Student: The target is the FAD assembly factor SdhE.

Target sequence: MLVDNISKLRWRCRRGMRELDSVLINFLDNFFVDLNQEEKEMFASLLELPDPDLHSFILGNKLSDNEVLVNLLKLIRSSIKSIN

Starting minibinder: SAPARDFLNYLEDLVNNGDYDEFYEELERFRRRAPEKRRMYYELKRAKTREEMMRAIRKFRRYL

Folding the sequences together gives this model.
Amino acid sequence: MLVDNISKLRWRCRRGMRELDSVLINFLDNFFVDLNQEEKEMFASLLELPDPDLHSFILGNKLSDNEVLVNLLKLIRSSIKSIN
Amino acid sequence: SAPARDFLNYLEDLVNNGDYDEFYEELERFRRRAPEKRRMYYELKRAKTREEMMRAIRKFRRYL
């Protein structure tokens, strides 16, 4: 499972965009371990998206009707506030 | 660079797990993303044994 392979997840977080990479890496390092299995799988699925879609979800305002993704995005966006 | 280090760590895990098909697949993705890392790509791509793969990974990790 991708969620059990931290080195793969970490590599997938490296999108080549400084702000996006920083948010994803910080979340992986500090918050990912506390996610339940469903949330971990959603995070891994999120990393499979093309960069524009991922950027729109994380740093933009893109919405979803998937409840697990909505809740995960709230957690990721909350973690941005703690970076400073 | 931290992205290159993360890539080499991922490749090392693939070698340790025996996932050699994925090793070469991920190496091709890396070439598209980081074309300036040409020497690293070619030395990893021509590695044919576990020992050659690990030697190349260790070599380039030292230069990061």

All structures and binding effects here come from computation, not experiment.

What does D13N do to the binder?

Tutor: Predicted affinity falls. Asp13, in the binder's first helix, hydrogen-bonds to the target's Ser7, whereas Asn13 bonds to the target's Asn5 instead. A charged carboxylate accepting from the serine hydroxyl may be the better pairing. The starting design remains the parent, the best design so far, on which each trial builds.

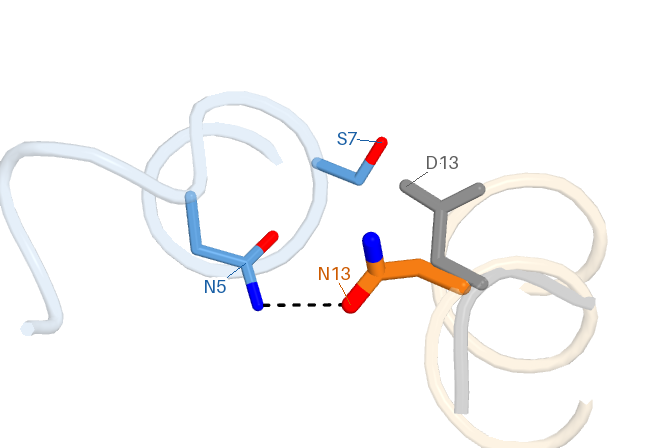
D13N beside the target's Asn5 and Ser7, with the old side chain gray, the new one orange and target residues blue. In every panel, a dashed line is a polar contact in that particular model; only those that persist from model to model count as bonds in the text.

Student: What about D6E+Y10E?

Tutor: It underperforms badly in silico. In the parent's first helix, Asp6 forms salt bridges with the target's Arg10 and Arg14, while Tyr10 rests against the target's Ser7, Lys8 and Trp11. The variant cannot be placed reliably on SdhE. Trading an aromatic ring for a charge plausibly costs packing, but the longer acid at position 6 could also matter.

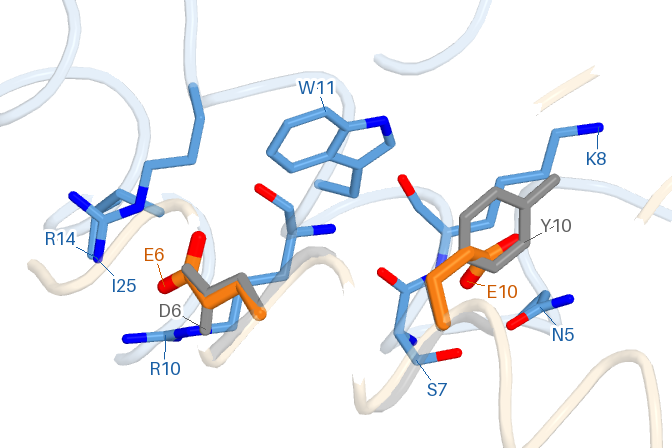
D6E+Y10E overlaid on the parent's pose, near the target's Ser7, Lys8, Arg10, Trp11 and Arg14.

Student: How does P3A+E26A fare?

Tutor: The pair is expected to reduce affinity. Ala3 touches the target's Arg14, as Pro3 does. In the binder's second helix, however, Ala26 gives up Glu26's salt bridge to the target's Arg12, and Glu22 loses its bridge to the target's Lys8. Those lost charge pairs are the likelier cause.

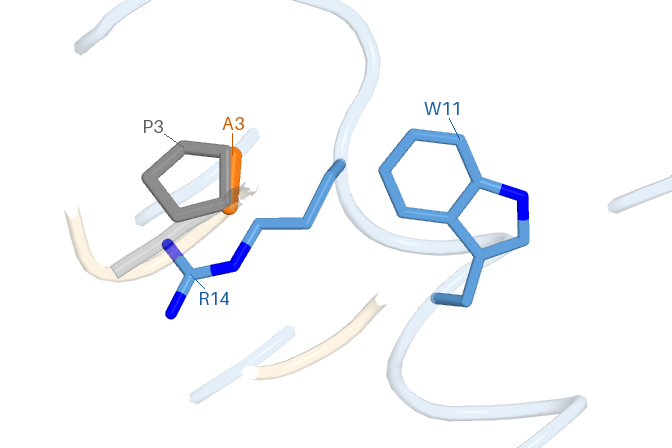
P3A with the target's Trp11 and Arg14.

Student: And F7Y?

Tutor: It is predicted to be harmful. Both Phe7 and Tyr7 lie against the target's Trp11, so the contacts do not explain the difference. Perhaps the added hydroxyl is poorly accommodated.

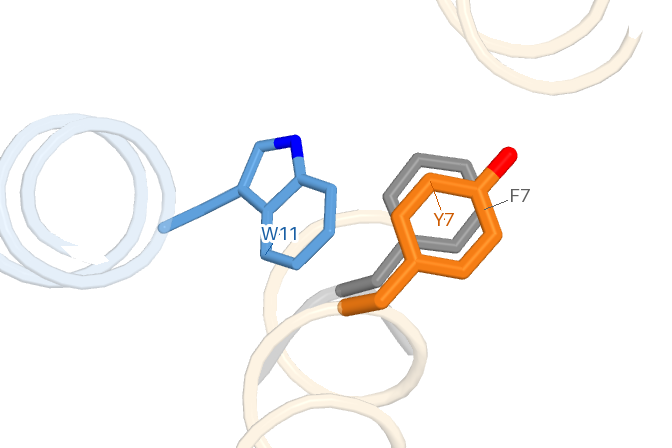
F7Y next to the target's Trp11.

Student: What happens with F7M+M40F?

Tutor: This variant underperforms the parent in silico. Met7 still meets the target's Trp11, and position 40, in the binder's third helix, has no lasting target contact with either side chain. The binder's Asp6 and Glu26 even gain contacts with Trp11, and its Arg29 with the target's Arg12. The cost may lie in losing a flat ring at position 7 or in disturbing the binder's fold.

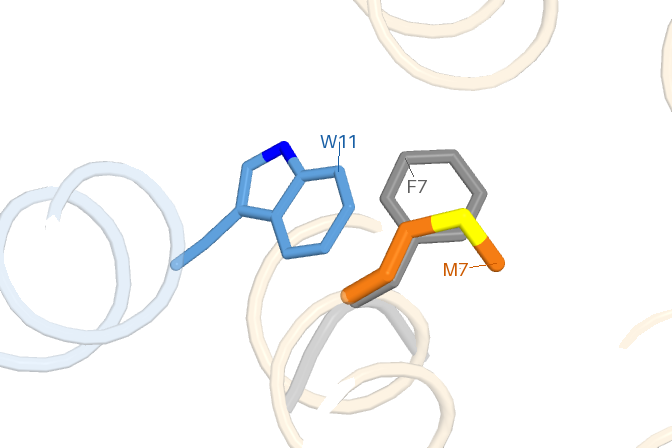
F7M beside the target's Trp11.

Student: What does D6Y+E26R do?

Tutor: Predicted affinity falls sharply, and no dependable binding arrangement emerges. The mutations remove the acids that pair with the target's Arg10, Arg14 and Arg12. Arg26 would also bring a positive charge toward that basic surface, so repulsion probably compounds the loss.

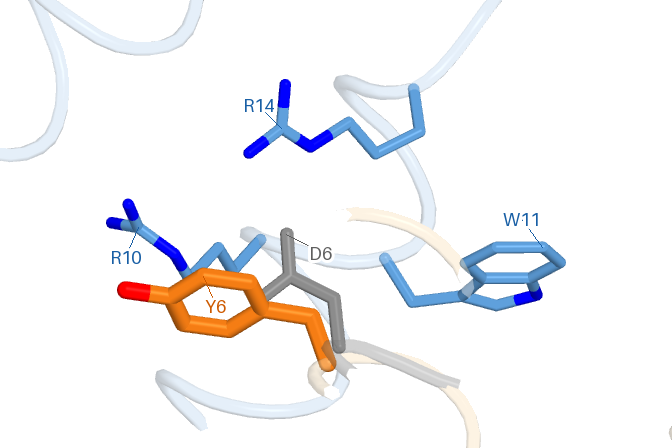
D6Y superimposed on the parent's pose, with the target's Arg10, Trp11 and Arg14.

Student: How about F7W+Y10F?

Tutor: Together they are predicted to be harmless, but bring no gain, so the parent stays. Trp7 keeps the contact with the target's Trp11, and Phe10 covers the target's Ser7, Lys8 and Trp11 as tyrosine does. In this combination, the hydroxyl at position 10 seems dispensable.

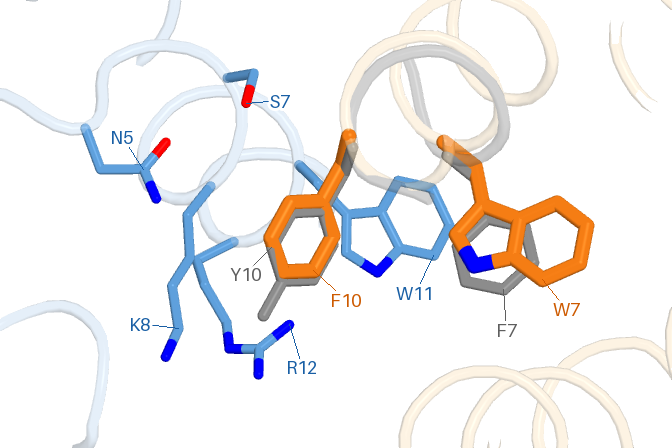
F7W+Y10F near the target's Ser7, Lys8 and Trp11.

Student: What comes of F30E?

Tutor: It outperforms the parent in silico and takes its place. Glu30, in the second helix, leans on the target's Trp11 as Phe30 does, while the binder's Arg33 loses a hydrogen bond to the backbone of the target's Arg14. These contacts do not account for the gain. Extra negative charge may suit the basic site, though no new salt bridge appears.

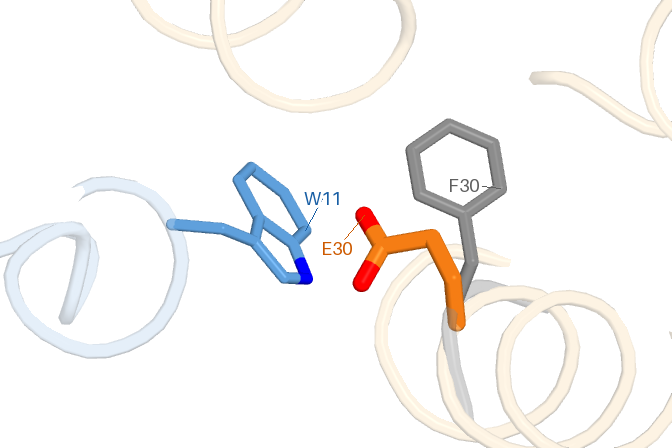
F30E with the target's Trp11.

Student: And A2D+Y10F on that parent?

Tutor: The combination is expected to reduce affinity. Binder position 2 only grazes the target's Arg14 before and after, and Phe10 retains the contacts with the target's Ser7, Lys8 and Trp11. Nothing there explains the decline or singles out either mutation.

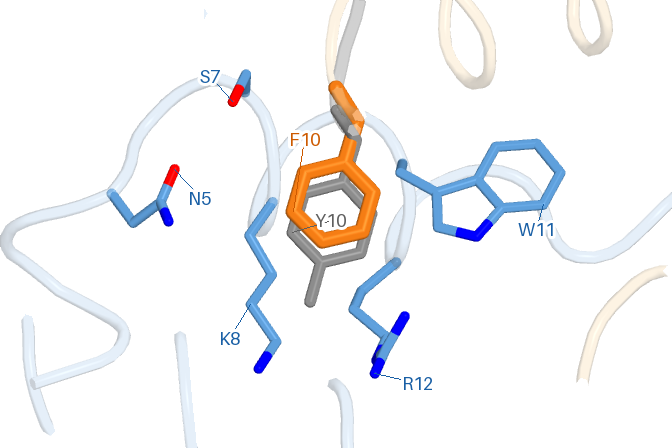
Y10F beside the target's Ser7, Lys8 and Trp11.

Student: What is the effect of E30F+A34V?

Tutor: Predicted affinity rises, making this the new parent. Phe30 returns against the target's Trp11, and Val34, in the loop after the second helix, reaches that ring where alanine has no stable contact. The binder's Arg29 and Arg33 also settle against Trp11, and its Glu26 gains a hydrogen bond to it. This design differs from the start only by A34V, so valine earns the credit for the advance over the start, probably by helping to enclose the indole.

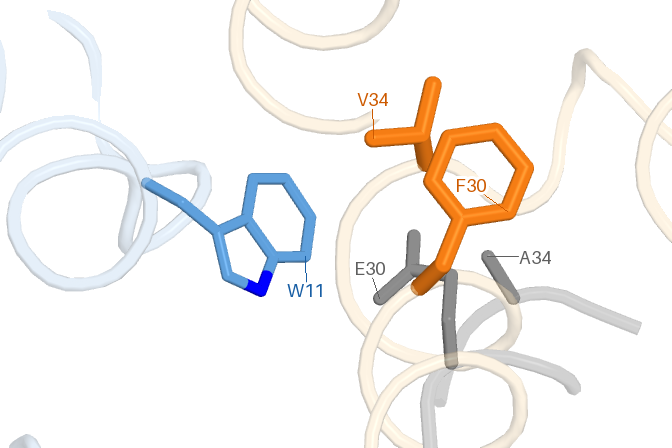
E30F+A34V near the target's Trp11.

Student: What does P3A do alone?

Tutor: Predicted affinity is essentially unchanged, and the parent keeps Pro3. Either side chain contacts the target's Arg14. This points toward E26A as the liability in the earlier pair, although the parent is now different.

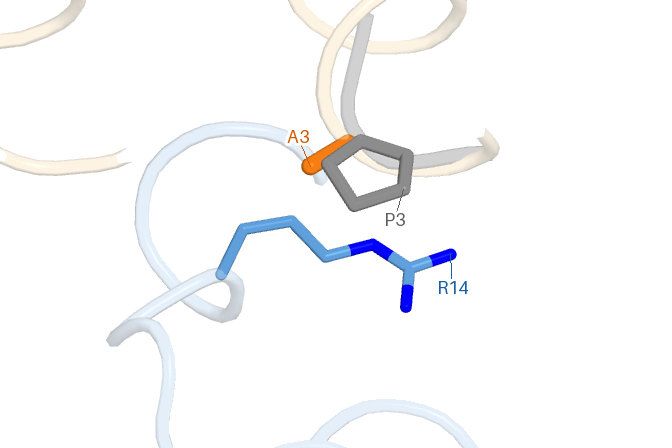
P3A next to the target's Arg14.

Student: How does E26S+R33W turn out?

Tutor: It is predicted to be very harmful, leaving the binder's position uncertain. In the parent, Glu26 bonds to the target's Trp11 and Arg12. The binder's Arg33 lies along the target's Trp11 and Arg15, hydrogen-bonds to the Arg15 backbone and forms a salt bridge with the target's Asp51. Neither serine nor tryptophan can supply those charge pairs, which may explain the drop.

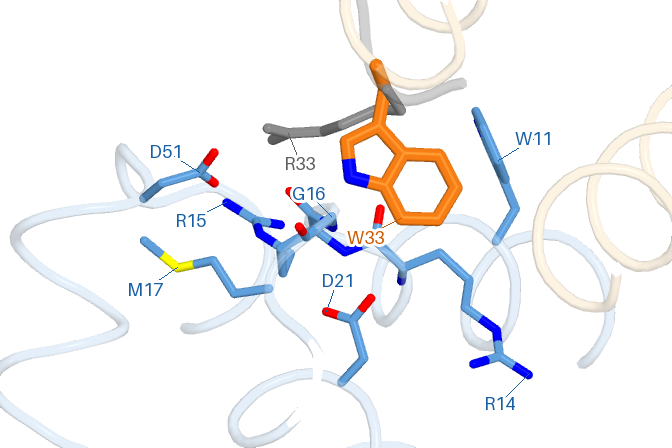
R33W among the target's Trp11, Arg14, Arg15 and Asp51.

Student: What about Y10Q?

Tutor: This single mutation is expected to reduce affinity greatly. Tyr10 spans the target's Ser7, Lys8 and Trp11, and with Gln10 there is no trustworthy model of the complex. A flexible, polar amide apparently cannot replace the ring's broad packing surface.

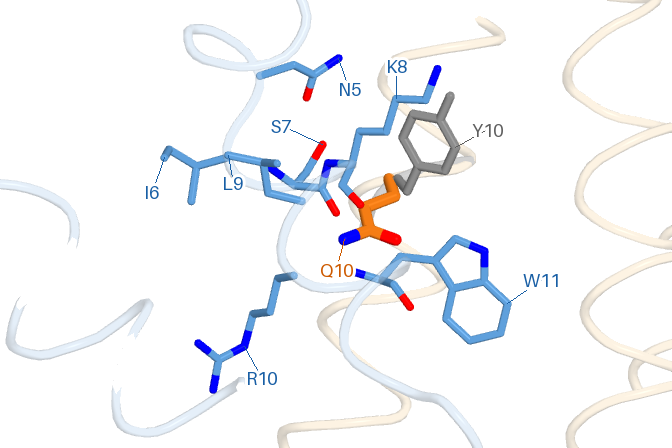
Y10Q overlaid on the parent's pose, by the target's Ser7, Lys8 and Trp11.

Student: And D6S+E26Q?

Tutor: It underperforms by a wide margin in silico, with no well-defined placement. Serine and glutamine can still form hydrogen bonds, but lack the charges that Asp6 offers the target's Arg10 and Arg14, and Glu26 the target's Arg12. Polarity alone seems insufficient at one or both positions.

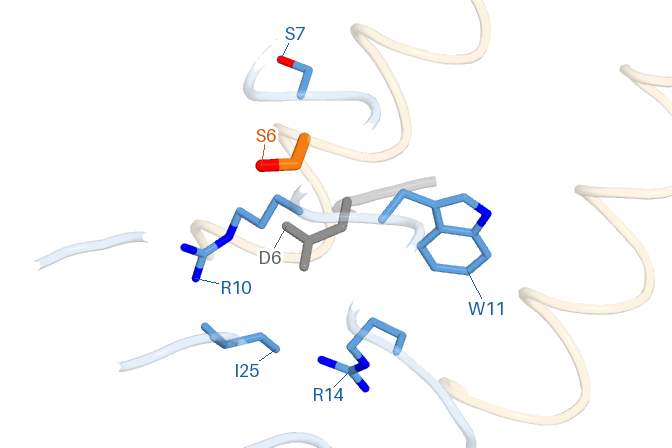
D6S with the target's Arg10, Trp11 and Arg14.

Student: What happens with Y10F+R33K?

Tutor: The pair is expected to enhance affinity and is carried forward. Phe10 preserves the ring's contacts with the target's Ser7, Lys8 and Trp11. Lys33 no longer touches Trp11, but keeps the salt bridge to the target's Asp51 and the backbone hydrogen bond to the target's Arg15. It remains near Arg15's positive charge, which the binder's Arg29 now also approaches. The contacts offer no clear reason for the gain, and this trial cannot assign it to either mutation.

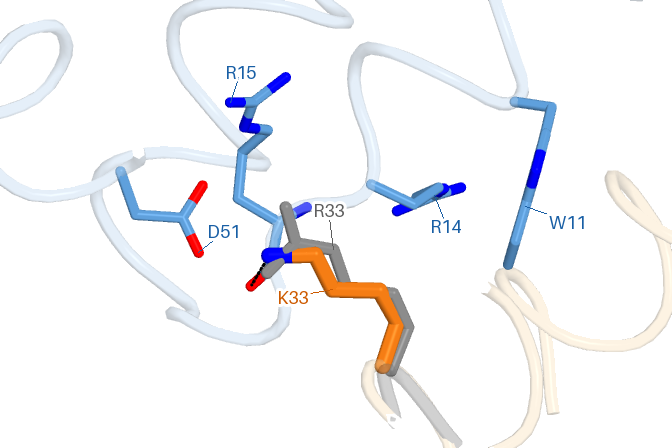
R33K near the target's Trp11, Arg14, Arg15 and Asp51.

Student: How does F7Y+F10K fare?

Tutor: Predicted affinity falls steeply, and the variant has no reliable bound position. Both phenylalanines in the parent press against the target's Trp11. Lys10 removes a ring and would put positive charge near the target's Lys8, a likely penalty, while F7Y already underperforms alone in an earlier trial.

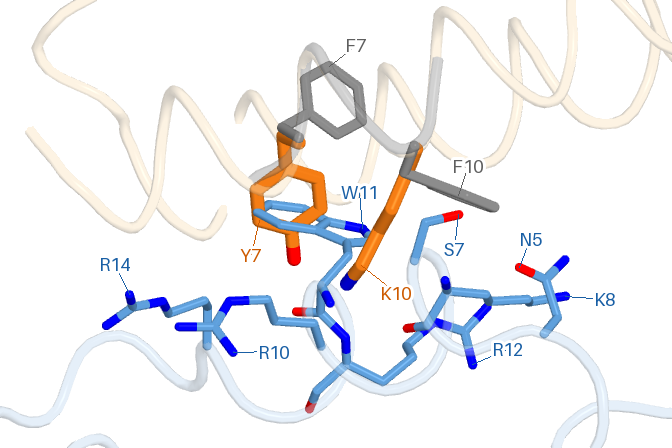
F7Y+F10K superimposed on the parent's pose, with the target's Ser7, Lys8 and Trp11.

Student: Which design is best overall?

Tutor: The one carrying Y10F+R33K+A34V, with position 30 back to phenylalanine. It far outperforms the start in silico, and its interface is predicted with confidence.

Final sequence: SAPARDFLNFLEDLVNNGDYDEFYEELERFRRKVPEKRRMYYELKRAKTREEMMRAIRKFRRYL

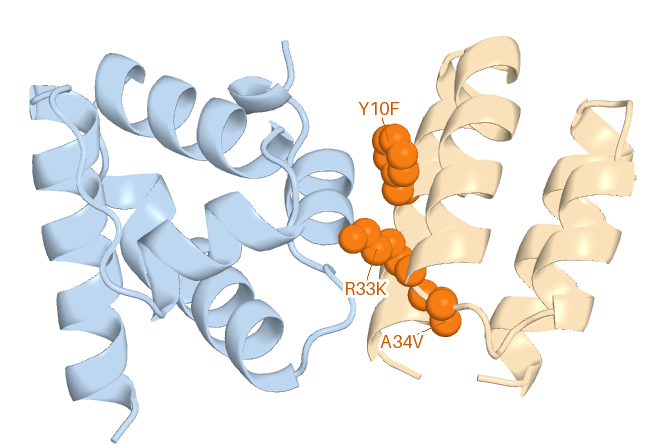
The final complex, with the target pale blue, the binder pale orange and the side chains changed by Y10F+R33K+A34V as orange spheres.

Student: So what does this target want from a binder?

Tutor: The predictions favor nonpolar packing around the target's Trp11, bordered by acids that meet its basic residues. On the binder, that means phenylalanine at 7, an aromatic ring at 10 and valine at 34. Position 30 is less strict: the final design has phenylalanine, but glutamate does better alongside Ala34. Position 3 accepts proline or alanine.

The favored polar pairings join the binder's Asp6 to the target's Arg10 and Arg14, Glu26 to Arg12 and Trp11, Glu22 to Lys8, and Asp13 to Ser7. A positive side chain at binder position 33, lysine in the best design, reaches the target's Asp51.

The predictions argue against replacing the ring at 10 with a flexible polar or charged side chain, and against Tyr7 or Asn13. They also disfavor removing the acids at 6 and 26 or placing tryptophan at 33, though that evidence comes only from paired mutations.